Engineer: The site I want to bind is mostly helical and crowded with lysines, with an acidic residue and a few greasy or aromatic patches in between. A binder has to answer all that positive charge and still cover the patches. The target is a STAS domain-containing protein from Desulfoluna, possibly one domain of a longer chain.
Target sequence: MDSRLSGIAEKYRKNHLDGLGEEEILQDIFNLLEEVDEREKEISWAKRRIKELEREKKGESKVGRTRTAMWAIRGFTAENRLYVKMAGEFDYKGAKQFSNHILTVLDSLRSECDVIVDISRIRENGDKKNAFHIRKVACTLAQMNVSRVIRIAEGMPRGVKEMVDGIFEEVGLTIFDVSTLNDASDLLKKEKHHLRI
My starting point is an antibody Fv, heavy chain (HC) and light chain (LC).
Starting design: VH: QVQLVQSGAEVKKPGASVKVSCKVSGYSINRYIIHWVRQAPGKGLEWMGGFGFWMPGPIYAQKFQGRVTMTEDTSTDTAYMELSSLRSEDTAVYYCATLDYYDDDDDDTAPWGQGTLVTVSS VL: QSVVTQPPSVSAAPGQKVTISCSGSSSDVGYLVFSWYQQLPGTAPKLLIYDDDDRPSGIPDRFSGSKSGTSATLGITGLQTGDEADYYCGTEDIGRGKAVFGGGTKLTVL

This is the structural model for those sequences.
Amino acid sequence: MDSRLSGIAEKYRKNHLDGLGEEEILQDIFNLLEEVDEREKEISWAKRRIKELEREKKGESKVGRTRTAMWAIRGFTAENRLYVKMAGEFDYKGAKQFSNHILTVLDSLRSECDVIVDISRIRENGDKKNAFHIRKVACTLAQMNVSRVIRIAEGMPRGVKEMVDGIFEEVGLTIFDVSTLNDASDLLKKEKHHLRI
Amino acid sequence: QVQLVQSGAEVKKPGASVKVSCKVSGYSINRYIIHWVRQAPGKGLEWMGGFGFWMPGPIYAQKFQGRVTMTEDTSTDTAYMELSSLRSEDTAVYYCATLDYYDDDDDDTAPWGQGTLVTVSS
Amino acid sequence: QSVVTQPPSVSAAPGQKVTISCSGSSSDVGYLVFSWYQQLPGTAPKLLIYDDDDRPSGIPDRFSGSKSGTSATLGITGLQTGDEADYYCGTEDIGRGKAVFGGGTKLTVL
Repeated sequence: MDSRLSGIAEKYRKNHLDGLGEEEILQDIFNLLEEVDEREKEISWAKRRIKELEREKKGESKVGRTRTAMWAIRGFTAENRLYVKMAGEFDYKGAKQFSNHILTVLDSLRSECDVIVDISRIRENGDKKNAFHIRKVACTLAQMNVSRVIRIAEGMPRGVKEMVDGIFEEVGLTIFDVSTLNDASDLLKKEKHHLRI
Repeated sequence: QVQLVQSGAEVKKPGASVKVSCKVSGYSINRYIIHWVRQAPGKGLEWMGGFGFWMPGPIYAQKFQGRVTMTEDTSTDTAYMELSSLRSEDTAVYYCATLDYYDDDDDDTAPWGQGTLVTVSS
Repeated sequence: QSVVTQPPSVSAAPGQKVTISCSGSSSDVGYLVFSWYQQLPGTAPKLLIYDDDDRPSGIPDRFSGSKSGTSATLGITGLQTGDEADYYCGTEDIGRGKAVFGGGTKLTVL
């Protein structure tokens, strides 16, 4: 930051008080007070900015769990984005509840939203009954003219991937696979300027 | 609170058609398969078919294939069942229903409509 | 086409227990879920049991469901005269969106 504070600290570190005039000491005190005030203004601004960003990021959220699975869903109305994180093994009851939670959060978003889904922690699940709920979500996204579906799916089981990809292809949606959330963020910046006019 | 509200009773002649409506309130109709079930006087429940917006198309019971059409209007959250070539044995109460529990924090039901009496007589 | 069979009637005294069976004939029991409905005279049916053994809110725990193989059972304990009704089992083929009802069972509380 400003090196002025360092210079004042060096002066007083060596115990030069006997050699300092009253006016010089008072000026140093005022300079230190001014520096503290500037830092307090920066902290106050940062706190205010954080609250504004939290308000702009405000949205609907749903969390849920079963004995074998868990999920978190968050919609951001300002960015028109859906974030989904899923882990574990979904049975029919879990898939049903999860799909209803997604649809509830999507009600708070507009057409042409972005969807970011992290399924990197999903365990193998060959339950064909889950296709029913996946199709329900895919059709809803297609009706909303979803802008992008970005999937974080490092290590996803091949059977699950083929089922999901097949369903999304049937409704005319393309899934963009990435390895990390940072990769998803980069894709969102790049593709937004190229895909829509 | 999800509710299903059906259109009023109808009297039809043999050979005519009837179209029964089922309005979904509380949530979007897109969340559900809407099933149609009828019950003739003194008889049991008979499934006619079901349709959800996200399905490739309606699934009809074989007995009604070719005579029944199930549609939805998502802008009004309304399902329709149309039965053509009516006969006297089609006299029944016609219900719409979700037939399954659809879990939401505040909506823990599997609603049926109130029923629509269709009477087919000459 | 799937067929679901129920006894036409059962009876028991107030306070007793009764069971109502439902036998499915589908070749793939792993894709069927069973549900149970109560229909009081002059009313629409009401869901009692879904997903084989779960109860909706507001259904007392004296109503229970179970599944064994291709069969399902509705159990009612502590019978009350208000339980006198027709009871239907239904099956849903989750993979096909198809449903089937049994013929119904008339419960008489003597």

Analyst: I number each chain sequentially as shown, so these are not standard antibody numbers. Everything here, structures and outcomes alike, is computed by a structure prediction model rather than measured, and real binding may differ. The starting design is the first incumbent.

Engineer: Trial 1 is LC I94L, in CDR-L3. I only have budget for variants that improve binding. Does it qualify?

Analyst: It qualifies; predicted binding goes up, and L94 joins the incumbent. I94 packs on target Y92 and K129. L94 keeps both and also reaches target F132. Leucine is as greasy as isoleucine but branches differently, which probably lets it cover more of this patch. Contacts shift elsewhere too: LC D28 gains a salt bridge with target K128, while HC N30 loses its H-bond to target Q143.

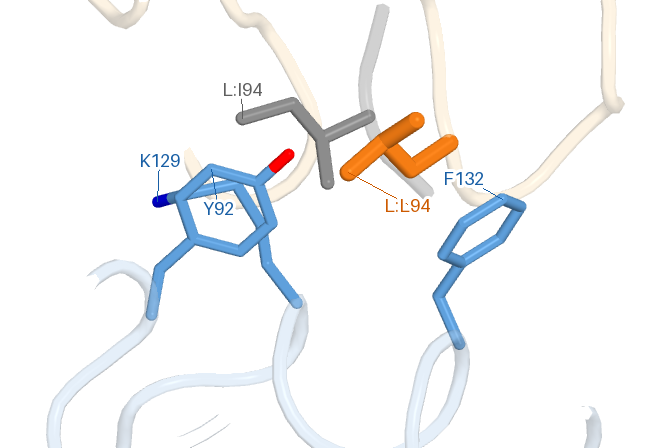
LC I94L, with the old side chain in gray, the new one in orange and target residues Y92, K129 and F132 in blue. Each close-up shows one of several predicted models, with close polar atoms joined by dashes; the discussion ignores those that don't recur across predictions.

Engineer: Trial 2 is HC Y102D, in CDR-H3. Is this variant predicted to be the better binder?

Analyst: No, it is predicted worse, so Y102 stays. The tyrosine lies against target K96 and N100. The aspartate only grazes N100, and no salt bridge to K96 appears. The likely reason is lost aromatic surface, which the new negative charge doesn't repay.

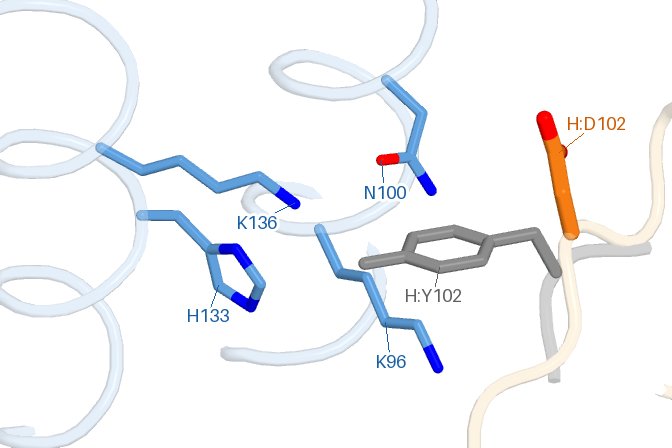
HC Y102D, shown with target residues K96, N100, H133 and K136.

Engineer: Trial 3 pairs HC M55I, in CDR-H2, with HC D107F, in CDR-H3. I'm deciding whether to order it. Does it bind better or worse than the incumbent?

Analyst: Better; binding is predicted to improve, and both edits are carried forward. Neither original side chain has a steady contact with the target. Afterwards, HC F107 packs on target N100, while HC I55 just brushes target F132. The new aromatic contact may be what helps, but the edits are not tested apart, so neither gets the credit.

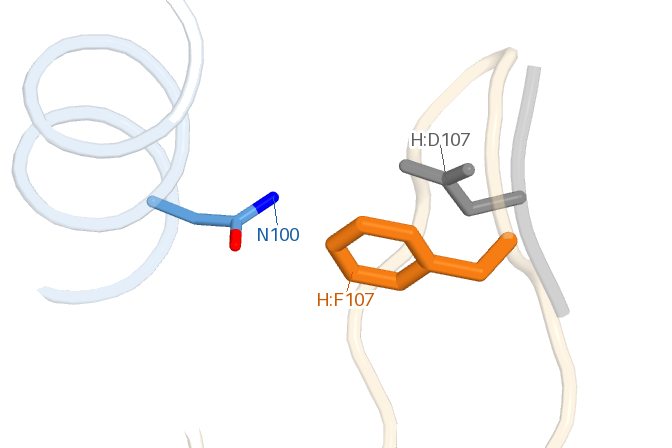
HC D107F, shown with target residue N100.

Engineer: Trial 4 combines HC R31I, in CDR-H1, with LC G30E, in CDR-L1. What is the effect on binding?

Analyst: Negative, and by a large margin in the prediction; the incumbent stands. HC R31 is a hub: it H-bonds target N100 and T104, packs on L103, forms a salt bridge with target D107, and H-bonds K136 through its backbone. I31 keeps only the L103 packing. On the light chain, E30 gains a salt bridge with target K128 but G30's backbone H-bond to K129 goes. Losing the arginine's charge and polar contacts is the likelier cause, though this pair can't prove it.

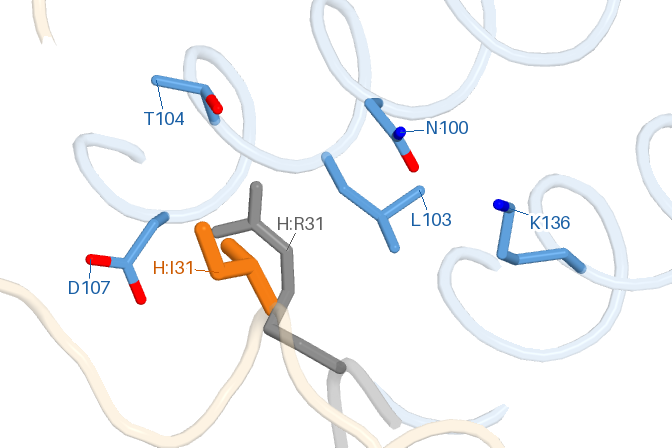
HC R31I, shown with target residues N100, L103, T104, D107 and K136.

Engineer: Trial 5 is HC R31V with LC L94Q. What does that do to binding?

Analyst: It is predicted to weaken binding greatly, so neither edit is kept. The model doesn't settle on a trustworthy placement for this variant, so its new contacts can't be read. What is at stake is clear: R31's polar network, and L94's packing on target Y92, K129 and F132. Valine can't supply the arginine's charge and glutamine is less greasy than leucine, but the two effects remain tangled.

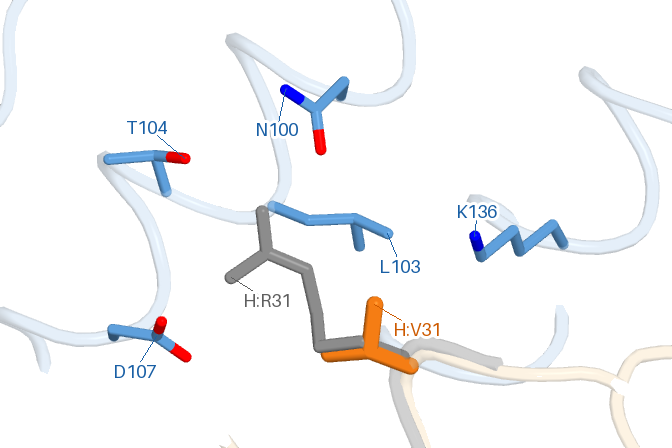
HC R31V, with the variant laid onto the earlier design's pose and target residues N100, L103, T104, D107 and K136 shown.

Engineer: Trial 6 is HC R31I by itself. Can I order it without worrying about losing binding?

Analyst: No, binding likely drops, and far. The incumbent keeps R31. With no partner edit, this isolates the position: swapping arginine for isoleucine is enough to cause a large predicted loss. I31 merely skims target L103 and T104, with the salt bridge and H-bonds gone. The damage spreads, as HC I33 loses its packing on target F132, and HC F53 and W54 lose theirs on C139.

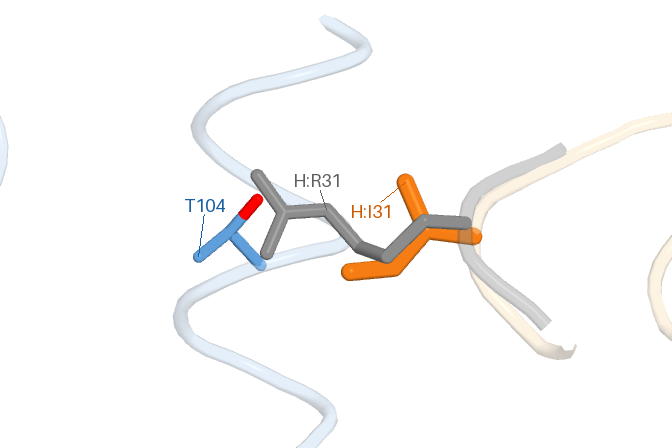
HC R31I, with the old binder laid onto the new pose and target residue T104 shown.

Engineer: Trial 7 is HC R31G. Only improvements fit my budget. Does it qualify?

Analyst: It doesn't; predicted binding goes down, again by a lot, and R31 remains. Glycine has no side chain to offer, and no steady contact with the target is left at this position. HC D106 also loses its salt bridge with target K62. HC F53 picks up packing on target Q143, which evidently doesn't compensate.

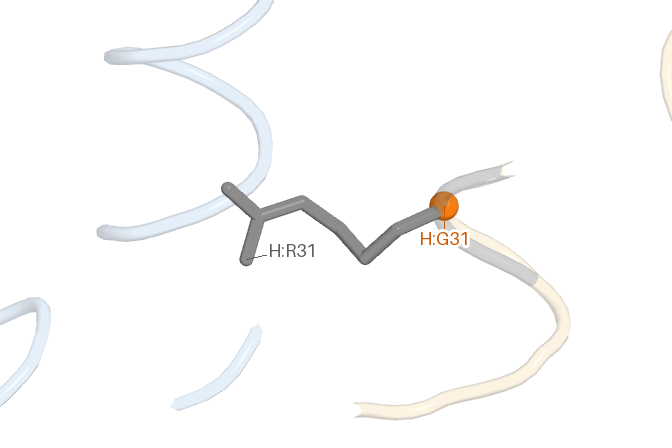
HC R31G, with the old binder laid onto the new pose and no target residue close enough to be drawn.

Engineer: Trial 8 pairs HC Y32F, in CDR-H1, with LC G97F, in CDR-L3. Is it the better binder by prediction?

Analyst: Yes, predicted better, and both edits enter the incumbent. LC G97 touches nothing on the target, whereas F97 packs on target F132, one aromatic ring against another. HC position 32 has no steady target contact before or after. That makes F97 the more plausible contributor, but the pair is never split. HC R31 also gains a side-chain H-bond to the backbone of target N100, though it now sits near the like charge of K136.

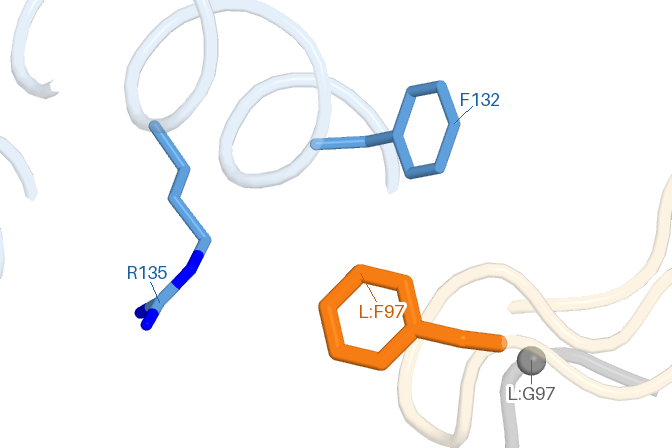
LC G97F, shown with target residues F132 and R135.

Engineer: Trial 9 is HC R31F with LC Y31F, in CDR-L1. If I order it, do I get better or worse binding than the incumbent?

Analyst: Worse; binding is predicted to drop sharply, and neither edit is adopted. HC F31 is no idle residue: it packs on target N100, L103 and K136 and keeps the backbone H-bond to K136. What it lacks is the salt bridge with target D107 and the side-chain H-bonds. LC F31 packs on target K128 just as Y31 does. The missing positive charge on HC is the likelier culprit, although the edits came together.

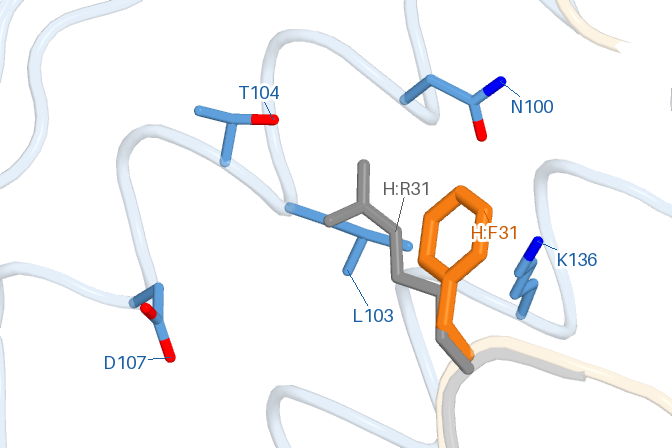
HC R31F, shown with target residues N100, L103, T104, D107 and K136.

Engineer: Trial 10 is LC V33D, in CDR-L1. The effect?

Analyst: Negative, by prediction; V33 stays. The valine packs on target Y92 and K129. The aspartate trades that for a salt bridge with K129. HC Y102 and D104 even gain contacts, yet the total still falls. Perhaps greasy cover beside Y92 is worth more here than one more charge pair.

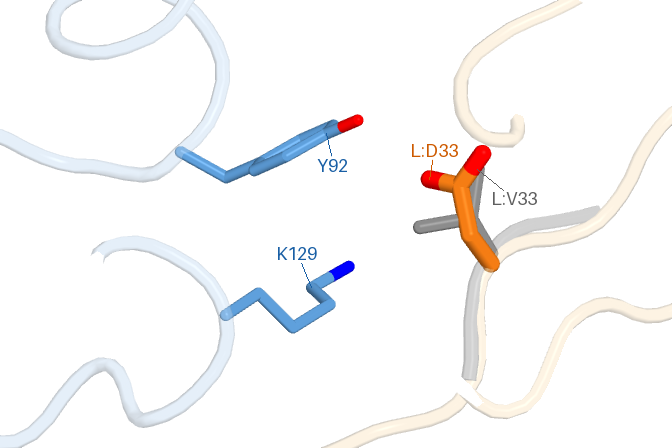
LC V33D, shown with target residues Y92 and K129.

Engineer: Trial 11 is HC I33G, in CDR-H1. What does it do to binding?

Analyst: It weakens binding severely in the prediction, so I33 is retained. The isoleucine packs on target F132; glycine leaves that ring uncovered. Nearby, HC R31 loses two H-bonds, one to the backbone of target N100 and one from its own backbone to K136. Losing hydrophobic bulk probably starts the trouble.

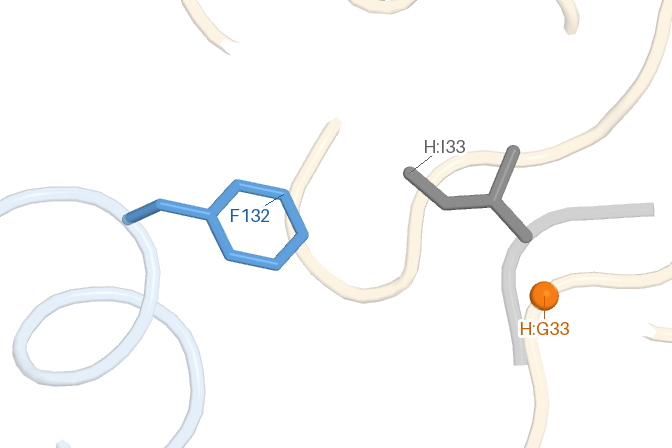
HC I33G, shown with target residue F132.

Engineer: Trial 12 is LC D28K, in CDR-L1, with LC D54T, in CDR-L2. Can I order it without fear of losing binding?

Analyst: No, binding likely drops, and the incumbent keeps both aspartates. D28 forms a salt bridge with target K128; K28 has no steady contact, as expected when lysine faces lysine. D54 packs on target K93 and pairs with its charge, while T54 offers only an H-bond. Both changes remove negative charge from a lysine-rich area, but their shares can't be separated.

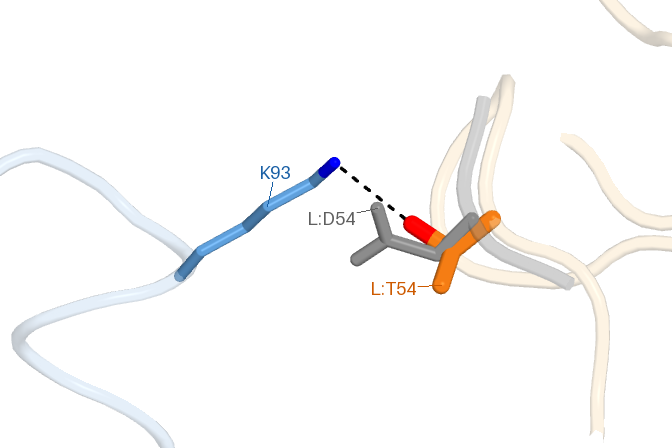
LC D54T, shown with target residue K93.

Engineer: Trial 13 is HC I33L with LC L94E. Does it qualify as an improvement?

Analyst: It doesn't; predicted binding falls far below the incumbent, which is unchanged. The modelled placement is too uncertain to read contacts from, so they can't explain the result. Before the edits, HC I33 packs on target F132, and LC L94 on Y92, K129 and F132. Putting a charge in place of L94 is a plausible problem, but I33L can't be cleared or blamed.

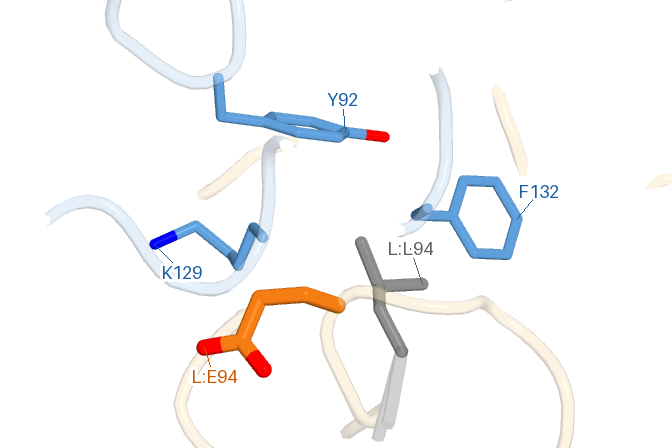
LC L94E, with the variant laid onto the earlier design's pose and target residues Y92, K129 and F132 shown.

Engineer: Trial 14 is LC D51N, in CDR-L2, with LC F97G. Is it predicted to be the better binder?

Analyst: No, predicted much worse, and neither edit is taken. N51 still packs on target Y92 but loses the salt bridge with K96, since asparagine is uncharged. G97 gives up the packing on target F132. One charge contact and one aromatic contact vanish together, so the loss can't be divided between them.

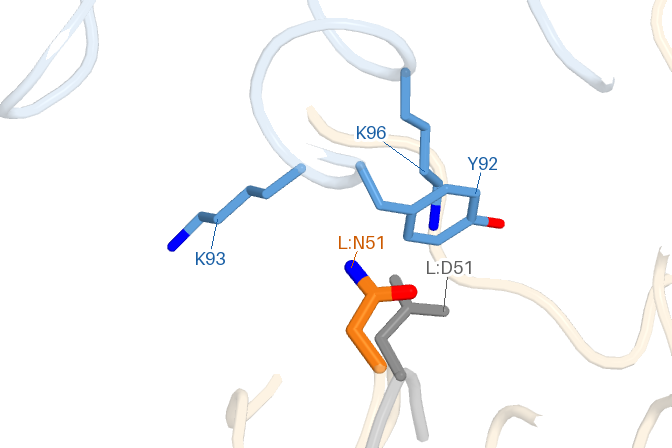
LC D51N, shown with target residues Y92, K93 and K96.

Engineer: Trial 15 is HC Y27L, in CDR-H1, with HC Y101F, in CDR-H3. Better or worse than the incumbent, if I order it?

Analyst: Neither; it is predicted to bind about the same, so the incumbent isn't replaced. L27 loses Y27's H-bond to target D107. F101 keeps the H-bond to target K96, which comes from the backbone and so doesn't need tyrosine's hydroxyl. HC D104 gains an H-bond to target T104, which may help offset the loss.

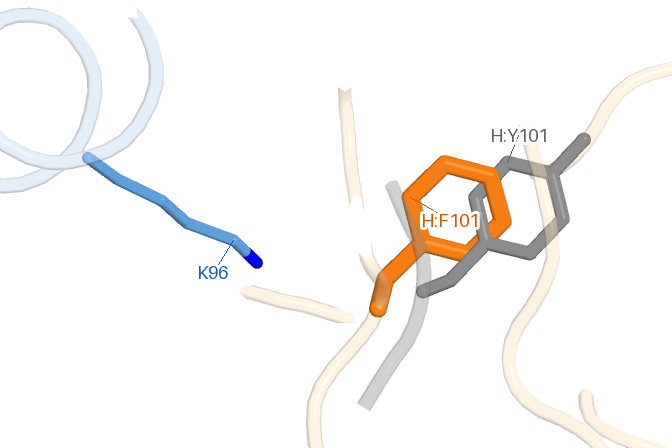
HC Y101F, shown with target residue K96.

Engineer: So which design comes out on top, and what does it carry?

Analyst: The incumbent from trial 8, predicted to bind far better than the start. It carries HC Y32F, M55I and D107F, and LC I94L and G97F.
Final design: VH: QVQLVQSGAEVKKPGASVKVSCKVSGYSINRFIIHWVRQAPGKGLEWMGGFGFWIPGPIYAQKFQGRVTMTEDTSTDTAYMELSSLRSEDTAVYYCATLDYYDDDDFDTAPWGQGTLVTVSS VL: QSVVTQPPSVSAAPGQKVTISCSGSSSDVGYLVFSWYQQLPGTAPKLLIYDDDDRPSGIPDRFSGSKSGTSATLGITGLQTGDEADYYCGTEDLGRFKAVFGGGTKLTVL

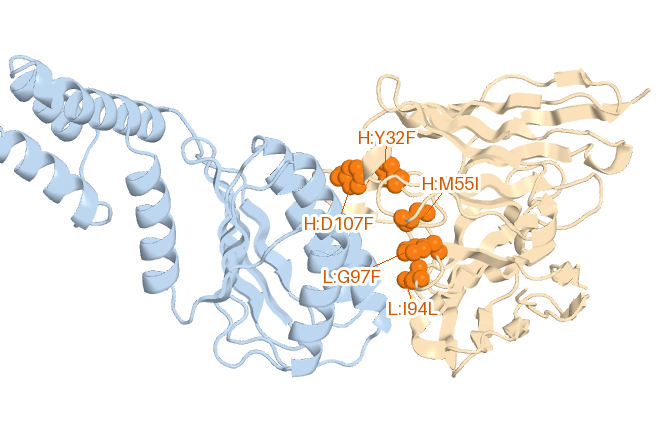
The whole final complex, with the target in pale blue, the binder in pale orange and the side chains that differ from the start as orange spheres.

Engineer: What does this target want from a binder?

Analyst: Above all, the predictions favor arginine at HC 31, where it meets target D107, N100 and T104. Isoleucine and glycine each fail badly there alone, and valine and phenylalanine fail in pairs. Greasy contact alone doesn't replace it.

Next comes hydrophobic cover around target F132 and Y92. HC I33 should keep its bulk, since glycine costs a lot; leucine remains unresolved. LC 94 favors leucine over isoleucine, and the polar or charged replacements fail, though only in pairs. LC V33 does better than aspartate. LC F97 looks useful, with the doubt that it was always tested alongside another edit.

On HC CDR-H3, Y102 should stay aromatic rather than become acidic, and F107 is a reasonable but unisolated choice.

Around target K93, K96 and K128, keep the light-chain acids D28, D51 and D54. Variants that neutralize or reverse them score no gains, though each was changed with a partner. HC Y27 and Y101 seem more forgiving, at least when changed together.

So avoid trimming HC R31 or I33, avoid adding positive charge opposite the lysines, and don't trade greasy contacts for acids just because lysines are near.